# A nanobody against thioredoxin, one side chain at a time

The starting design was a 114-residue nanobody modelled on thioredoxin, a small protein of thiol-disulfide exchange.

Target sequence: MAVKHANDSTFSQAVLQSNVPVLVDFHADWCPPCRMMDSTVNEIADELGPNADVVKVNVDDAQETAASYGIRSIPTFAVVHNGQVQTQLTGVVPKDQLLTELQRFTTM

Starting nanobody: DVQLQESGGGLVQAGGSLRLSCAASGSIDSLFAIGWWRQAPGKEREFVARIDIYGRTALADSVKGRFTISIDSAENTLALQMNRLKPEDTAVYYCFAMYWGDYWGQGTQVTVSS

Structure prediction before any mutation:
Amino acid sequence: MAVKHANDSTFSQAVLQSNVPVLVDFHADWCPPCRMMDSTVNEIADELGPNADVVKVNVDDAQETAASYGIRSIPTFAVVHNGQVQTQLTGVVPKDQLLTELQRFTTM
Amino acid sequence: DVQLQESGGGLVQAGGSLRLSCAASGSIDSLFAIGWWRQAPGKEREFVARIDIYGRTALADSVKGRFTISIDSAENTLALQMNRLKPEDTAVYYCFAMYWGDYWGQGTQVTVSS
């Protein structure tokens, strides 16, 4: 499953209306810690395949979305399931921690 | 570690102007981003304006056309020029910087009377 991208106009369809749990990666081009996480989120998307989605949201292209979820620092990772944020983690986060949070909502 | 100190807040009548300043302890030009957030009584802290390391600015829709954000590299300060102030701009304004961590100033009160 490839990593998806969303902005203010596509966030609801990509994240809130998803039939699987979604790992949302709030990031920006000016954020080196965000880029450090790129390989981790790609690995998560590959490992979970169709059982979850990974959606990247650039805060400079999605200012309303970032504001509505209280995103003050990046990177921030949100686990969204059935349109509701279940967990929010900020900073450089270990892969296993992101997987653990996301897999709470996957069907095995 | 980045220390931030705001100044320039105060009381102003609607339609007036204020200029906020934020002094940084390290080189302001090396930060990934620096900007302003504000918190009105009973509300959550909200984004106002940011300059990133590439020099690009972002402003909240509610302040576009009225507020200008800038850096004075020689003084190592961030400024927020606030024009045509409205009572709804009343809030504590916080300087915020991002580097390898999040850094917040103490806040400065801006009060806009009608």

Nothing was measured in the lab; every structure and outcome here was computed. Residues are numbered sequentially along each chain, not by an antibody scheme.

The nanobody gathered A33 from CDR1, R50, D52 and Y54 from CDR2, and M98 from CDR3 around a target loop residue, W30. Nearby, binder F32 and W100 lay against the helical target prolines P32 and P33, with W100 also reaching target M36. On another target loop, S73 and I74 met binder M98, S73 hydrogen-bonded to binder D102, and R72 rested on framework W37.

Binder R50 and R56 formed salt bridges with target D60 and D29, respectively. Like charges also met: binder R45 sat near target R72, binder D52 near target D60, and binder D61 near target E64. Each candidate was compared with the best design up to that point, its parent sequence.

## Candidate 1: I53->R

Binder I53, in CDR2, only grazed target W30. The I53->R variant's affinity for the target was estimated to be far lower than that of the parent sequence, and the mutation was dropped.

The variant could not be placed reliably on the target. So slight a contact hardly explained the loss, but isoleucine may have supported the shape of CDR2 in a way that a long, charged side chain could not.

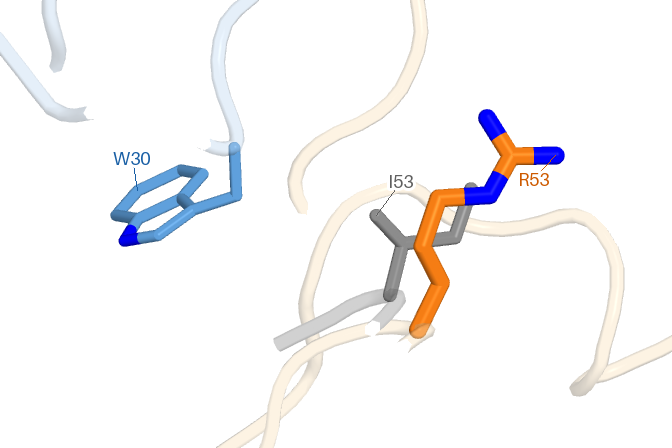
I53->R laid onto the parent's pose beside target W30, with the old side chain gray, the new one orange and the target blue. In every panel, a dashed line is a polar contact in that particular model; the discussion ignores those that don't recur across predictions.

## Candidate 2: F96->Y/Y99->N

Both mutations fell in CDR3, where F96 brushed target R72 and Y99 brushed target P33. According to the prediction, F96->Y/Y99->N made the binder better at holding the target, and this became the parent sequence.

Y96 lightly touched target S73 as well as R72, while N99 stayed just within reach of P33. A hydroxyl may have suited that polar target loop, but the contacts changed little, and neither mutation could be credited alone.

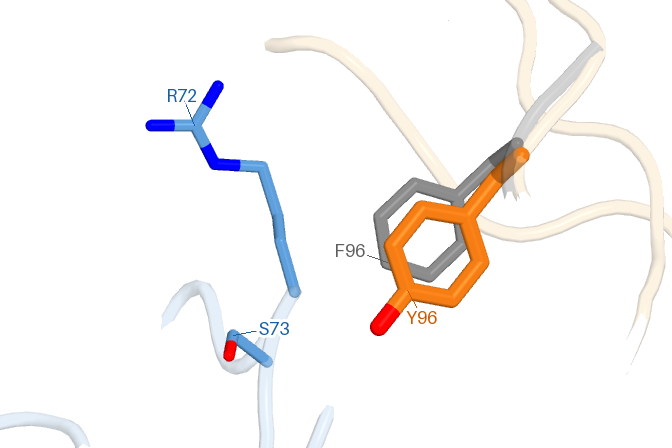
F96->Y with target R72 and S73.

## Candidate 3: F32->Y

In CDR1, F32 lay against target P32 and P33. With F32->Y, the nanobody was predicted to be a far poorer binder than the parent sequence, so phenylalanine stayed.

No dependable binding geometry emerged. Proline rings pack well against aromatic faces, but tyrosine kept the ring, so the likely trouble was its hydroxyl, which may have lacked room or a hydrogen-bonding partner.

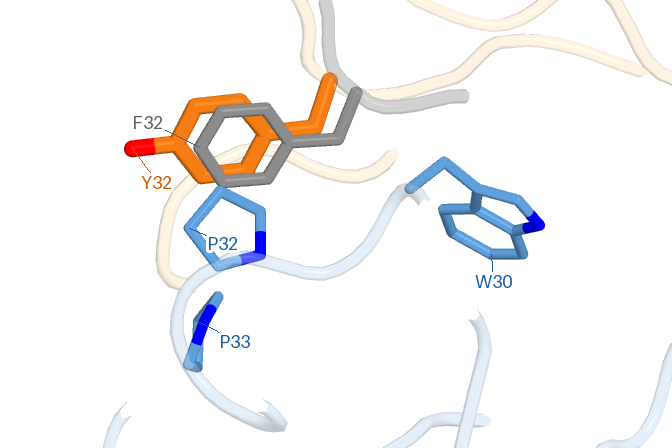
F32->Y with target W30, P32 and P33.

## Candidate 4: A58->L

The small A58 of CDR2 scarcely reached target D60 and Q63. What A58->L produced in the model was much tighter binding, and the mutation joined Y96 and N99 in the parent sequence.

L58 packed against both of these helical target residues. Although their tips are polar, aspartate and glutamine have methylene groups that a nonpolar side chain can lean on. Leucine probably filled a space that alanine had left open.

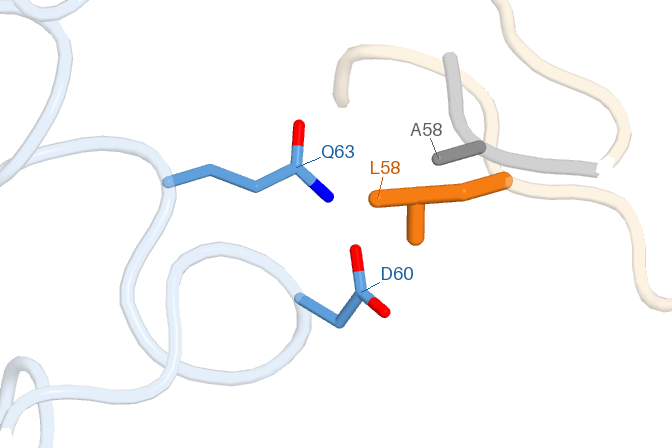
A58->L with target D60 and Q63.

## Candidate 5: A33->L/R50->I

Binder A33 and R50 both lay against target W30, and R50 also formed the salt bridge to target D60. The affinity of A33->L/R50->I was estimated to be far below that of the parent sequence, and neither mutation was kept.

The model found no convincing placement. Leucine may have crowded the tryptophan, and isoleucine could not supply a salt bridge, but their effects could not be separated.

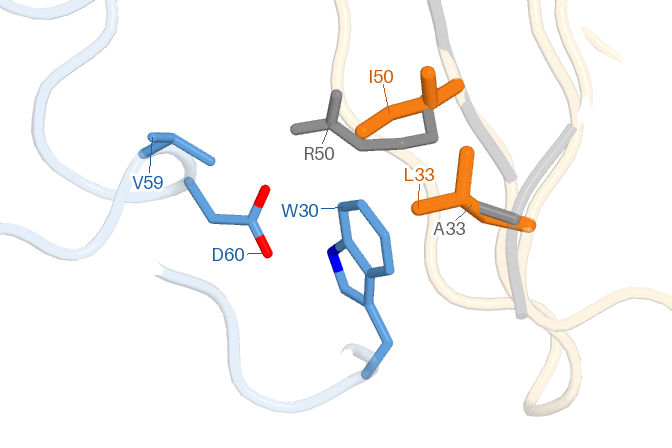
A33->L/R50->I laid onto the parent's pose, with target W30, V59 and D60.

## Candidate 6: D102->V

In CDR3, D102 made a hydrogen bond to target S73. The prediction had D102->V leaving the binder much worse at holding the target, and the parent sequence stood.

The complex was too uncertain to read contacts from. A carboxylate is a good acceptor for a serine hydroxyl, whereas valine's side chain cannot hydrogen-bond, so the mutation plausibly removed an anchor for CDR3.

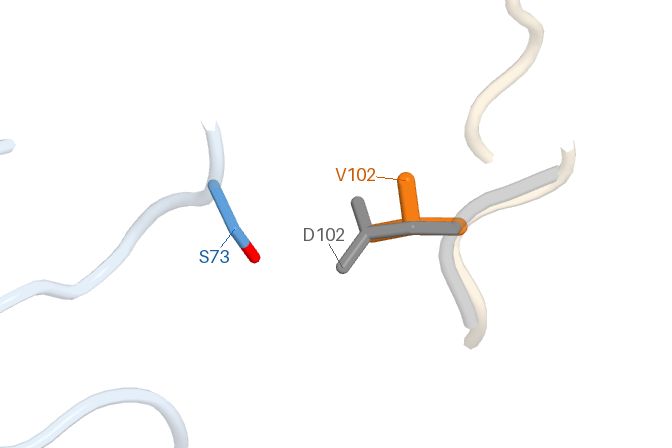
D102->V laid onto the parent's pose, with target S73.

## Candidate 7: L59->F/D102->N

Binder L59, in CDR2, made a backbone hydrogen bond to target Q63, while D102 bonded to target S73. Carrying L59->F/D102->N, the nanobody was expected to be a far poorer binder than the parent sequence, and the pair was set aside.

F59 kept the backbone bond, which needs no particular side chain. N102 still lay against S73 but no longer hydrogen-bonded to it. That made position 102 the likelier cause, though this pair alone could not establish it.

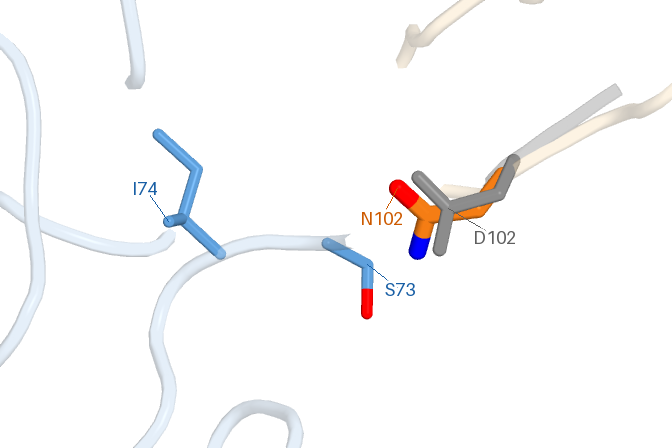
D102->N with target S73 and I74.

## Candidate 8: W100->F

W100 in CDR3 spanned target P32, P33 and M36. The computed result of W100->F was much weaker binding, so tryptophan was retained.

F100 made no consistent contact with the target. Two prolines and a methionine present a broad nonpolar surface, and a single ring apparently lacked the reach of the indole. Being aromatic did not seem to be enough.

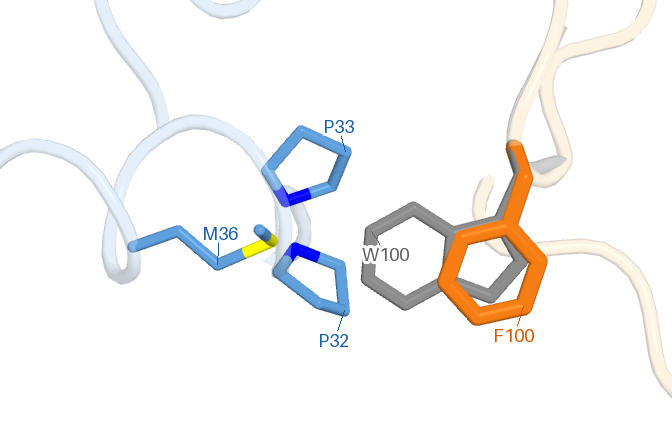
W100->F with target P32, P33 and M36.

## Candidate 9: M98->F

In the current parent sequence, M98 of CDR3 sat against target W30, P33 and I74. The M98->F variant's affinity was estimated to be close to the parent's, and methionine stayed.

F98 kept target W30 and P33 and exchanged I74 for C31. Elsewhere, binder D102 added packing against target S73, while binder F32 lost its packing on P33. The site seemed to accept another large nonpolar side chain, with gains and losses roughly cancelling.

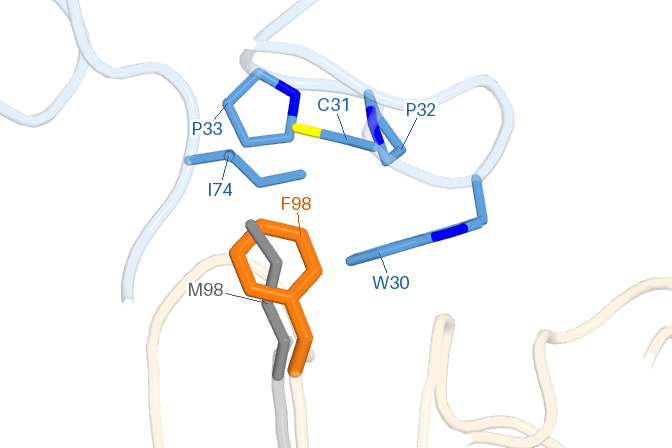
M98->F with target W30, C31, P32, P33 and I74.

## Candidate 10: F32->L

The ring of binder F32 covered target P32 and P33. According to the prediction, F32->L made the binder far worse at holding the target, and it was not carried forward.

The variant had no well-defined position on the target. Leucine is hydrophobic but offers the prolines no flat face. Taken with the tyrosine result, this suggested a need for the particular shape of an unsubstituted phenyl ring.

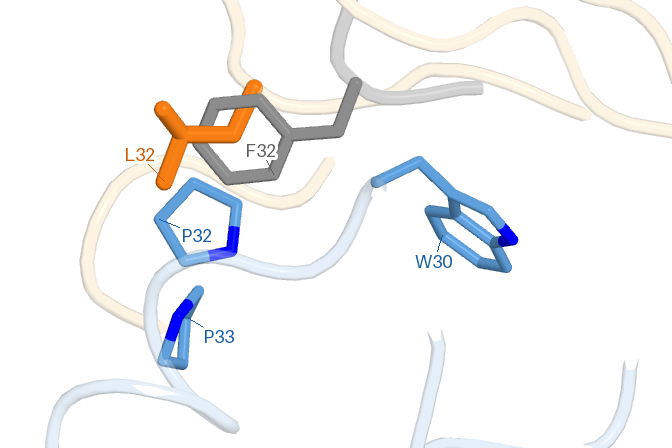
F32->L with target W30, P32 and P33.

## Candidate 11: I53->Q/N99->D

Binder I53 skimmed target W30, and N99 by now had no persistent target contact. I53->Q/N99->D gave what was predicted to be a poorer binder than the parent sequence, and both mutations were dropped.

Q53 hydrogen-bonded to the backbone of target W30, and D99 grazed target P33. Binder F32 gained packing on W30, binder E44 formed a salt bridge with target R72, and binder D52 was no longer close to the like charge of target D60. These apparently favorable changes did not explain the result. The cost of stripping water from the new polar groups was one possibility.

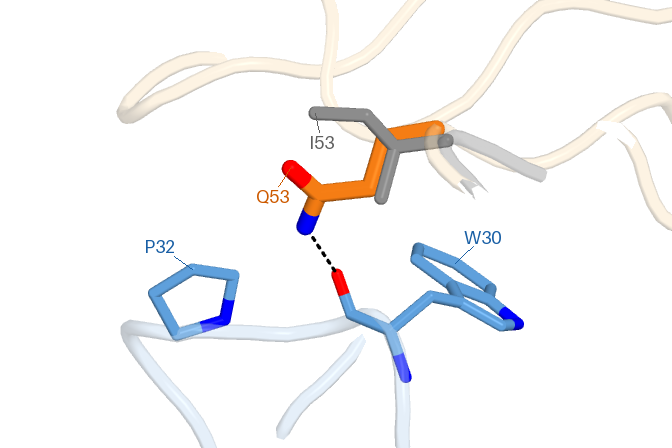
I53->Q with target W30 and P32.

## Candidate 12: M98->L

The unbranched side chain of binder M98 reached target W30, P33 and I74. What M98->L produced was much weaker predicted binding, leaving the parent sequence unchanged.

L98 held only W30, and binder D102 went from hydrogen-bonding with target S73 to merely resting against it. Since phenylalanine had been tolerated, leucine probably fell short in reach or shape: both methionine and phenylalanine had spanned target W30 and P33.

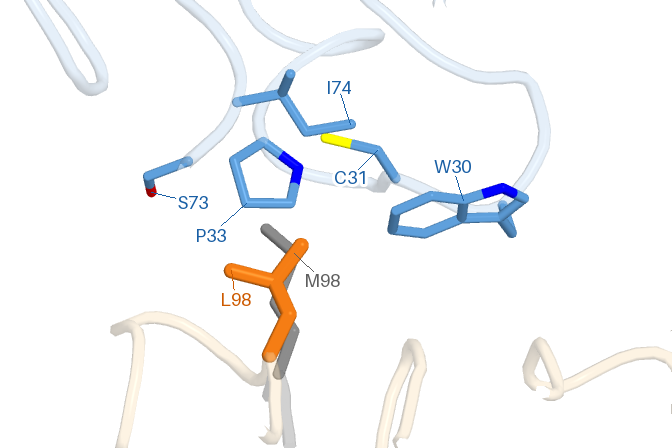
M98->L with target W30, C31, P33, S73 and I74.

## Candidate 13: D102->N

Here D102->N came alone, replacing the binder's hydrogen-bond partner for target S73 with its amide. The variant's affinity was estimated to be far lower than that of the parent sequence, so aspartate remained.

N102 only brushed S73, without the hydrogen bond. This mutation was therefore enough to cause a large predicted loss without L59->F. Because asparagine is nearly the same size as aspartate, the charged carboxylate was probably what mattered, consistent with the valine result.

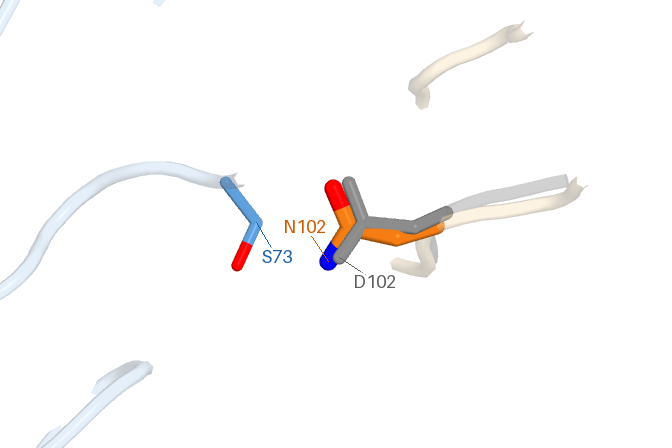
D102->N with target S73.

## Candidate 14: D52->S

In CDR2, D52 lay against target W30 and close to the like charge of target D60. By the prediction, D52->S made the binder much worse at holding the target, and it was discarded.

S52 still packed against W30, but the nanobody shifted on the target. Aspartate may have helped organize CDR2 and set the docking geometry, a role that would have outweighed any relief from charge repulsion.

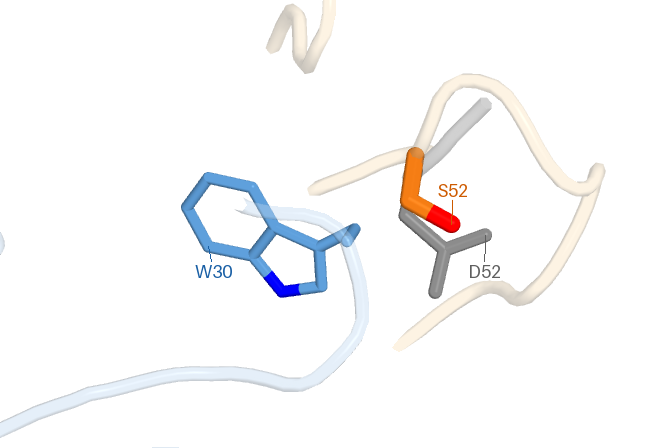
D52->S with target W30.

## Candidate 15: A33->F

The methyl group of A33, in CDR1, sat directly against target W30. With A33->F, the model indicated a far poorer binder than the parent sequence, and alanine was kept.

No trustworthy arrangement of the complex was found. Alanine's small size probably left room for the target's indole, room that a phenyl ring would have taken. The earlier pair containing A33->L fitted this reading, although it had also changed R50.

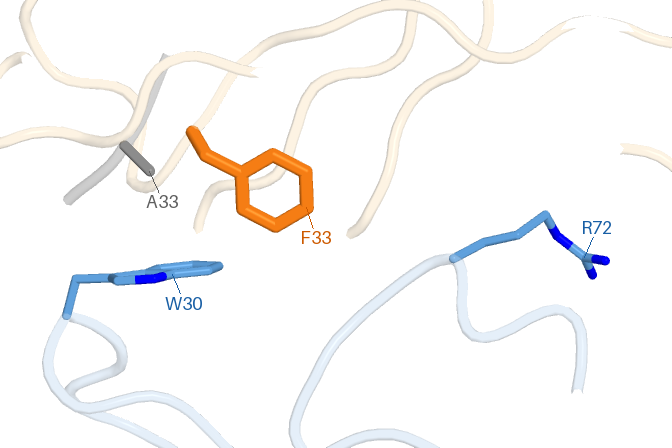
A33->F laid onto the parent's pose, with target W30 and R72.

## Candidate 16: I53->F

Binder I53 made only glancing contact with target W30. The modelled consequence of I53->F was weaker binding, and the parent sequence was retained.

F53 touched W30 just as lightly, so the larger ring added no real packing, and the contacts gave no reason for the decline. As with arginine, the compact, beta-branched isoleucine may simply have suited the binder's own loop better.

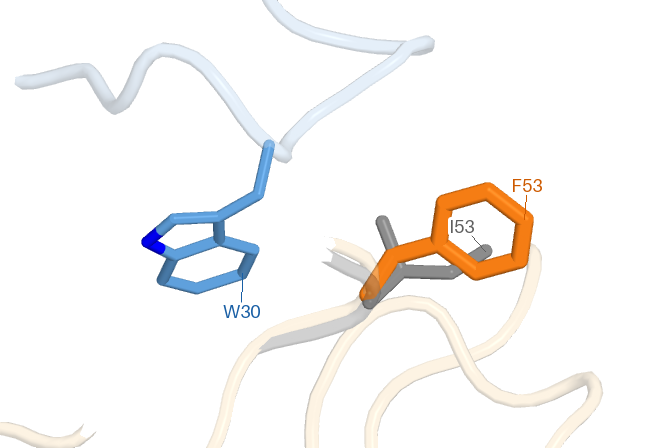
I53->F with target W30.

## Candidate 17: M98->D

M98->D put a carboxylate where the binder's methionine had met the nonpolar target residues W30, P33 and I74. Affinity was estimated to be far below that of the parent sequence, and the mutation was not adopted.

D98 packed against target W30 and S73 and hydrogen-bonded to S73 and the backbone of I74. Binder F32, W37 and Y54 gained packing on target W30, I71 and D29, respectively. However, binder L58 lost target D60, W100 lost target P32, and D102 lost its bond to S73. Like leucine, aspartate failed to reach P33, and its new bonds probably could not repay the cost of placing a charge in this nonpolar site.

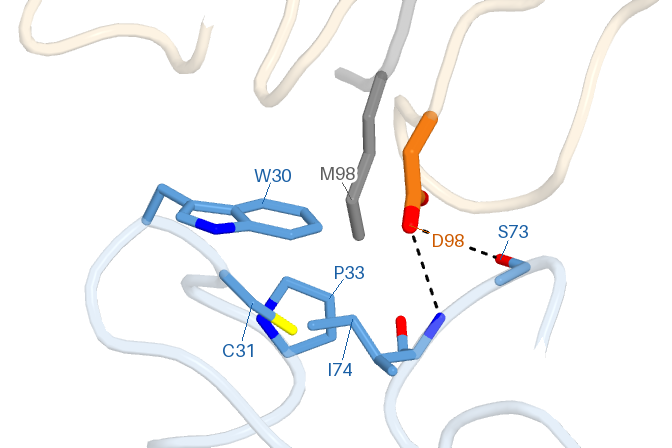
M98->D with target W30, C31, P33, S73 and I74.

## Candidate 18: D52->L/W100->I

Binder D52 touched target W30 and lay near target D60, while W100 covered target P32, P33 and M36. According to the prediction, D52->L/W100->I made the binder far worse at holding the target, and neither mutation was kept.

The variant could not be docked with any certainty. Both positions had already been sensitive to other single mutations, so a disturbed CDR2, lost coverage of the prolines, or both could have been responsible.

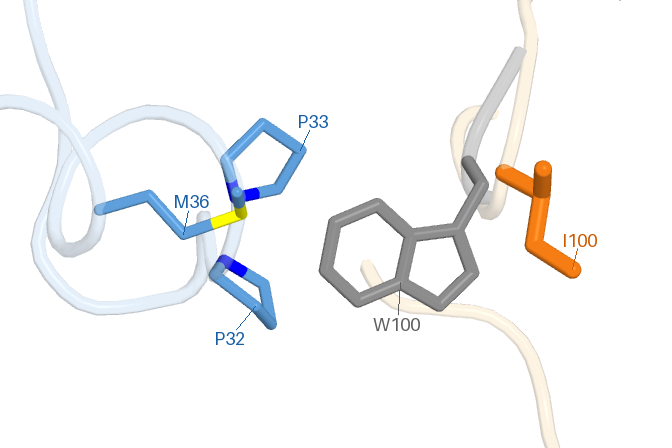
W100->I laid onto the parent's pose, with target P32, P33 and M36.

## The final design and what the target wants

The best design was candidate 4, carrying A58->L/F96->Y/Y99->N relative to the start. It was predicted to bind far better than the starting nanobody, with a confidently modelled interface.

Final nanobody: DVQLQESGGGLVQAGGSLRLSCAASGSIDSLFAIGWWRQAPGKEREFVARIDIYGRTLLADSVKGRFTISIDSAENTLALQMNRLKPEDTAVYYCYAMNWGDYWGQGTQVTVSS

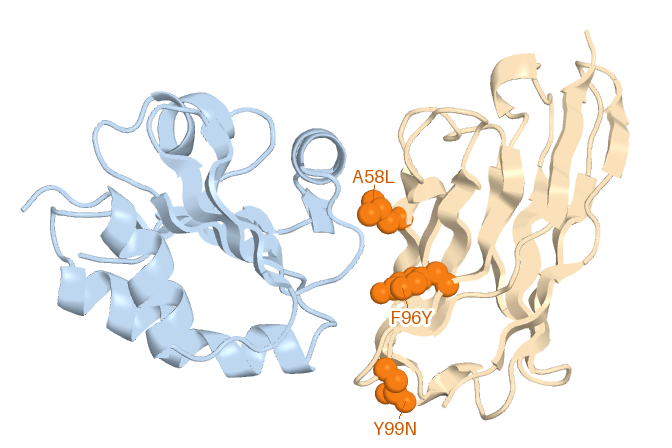
The final complex, with the target pale blue, the binder pale orange and the side chains that differ from the start as orange spheres.

The predictions favored a binder that fitted closely around target W30 and covered the neighboring prolines. That meant a small residue at binder position 33, phenylalanine at 32, tryptophan at 100, and a nonpolar side chain at 98, methionine or phenylalanine, able to reach both W30 and P33. They also favored aspartate at 102 for the hydrogen bond to target S73, aspartate at 52 despite the nearby like charge, and isoleucine at 53. Binder R50 and Y54 completed the wall around W30, with R50 bridging to target D60, though neither was tested alone.

The predicted gains came where contact had been slight: from leucine at 58 against target D60 and Q63, and from Y96 and N99 taken together. The predictions argued against crowding W30, shrinking the aromatics over the prolines, putting a charge at 98 or neutralizing 102. Even conservative substitutions in this core were often costly, and extra hydrogen bonds were no guarantee of better predicted binding.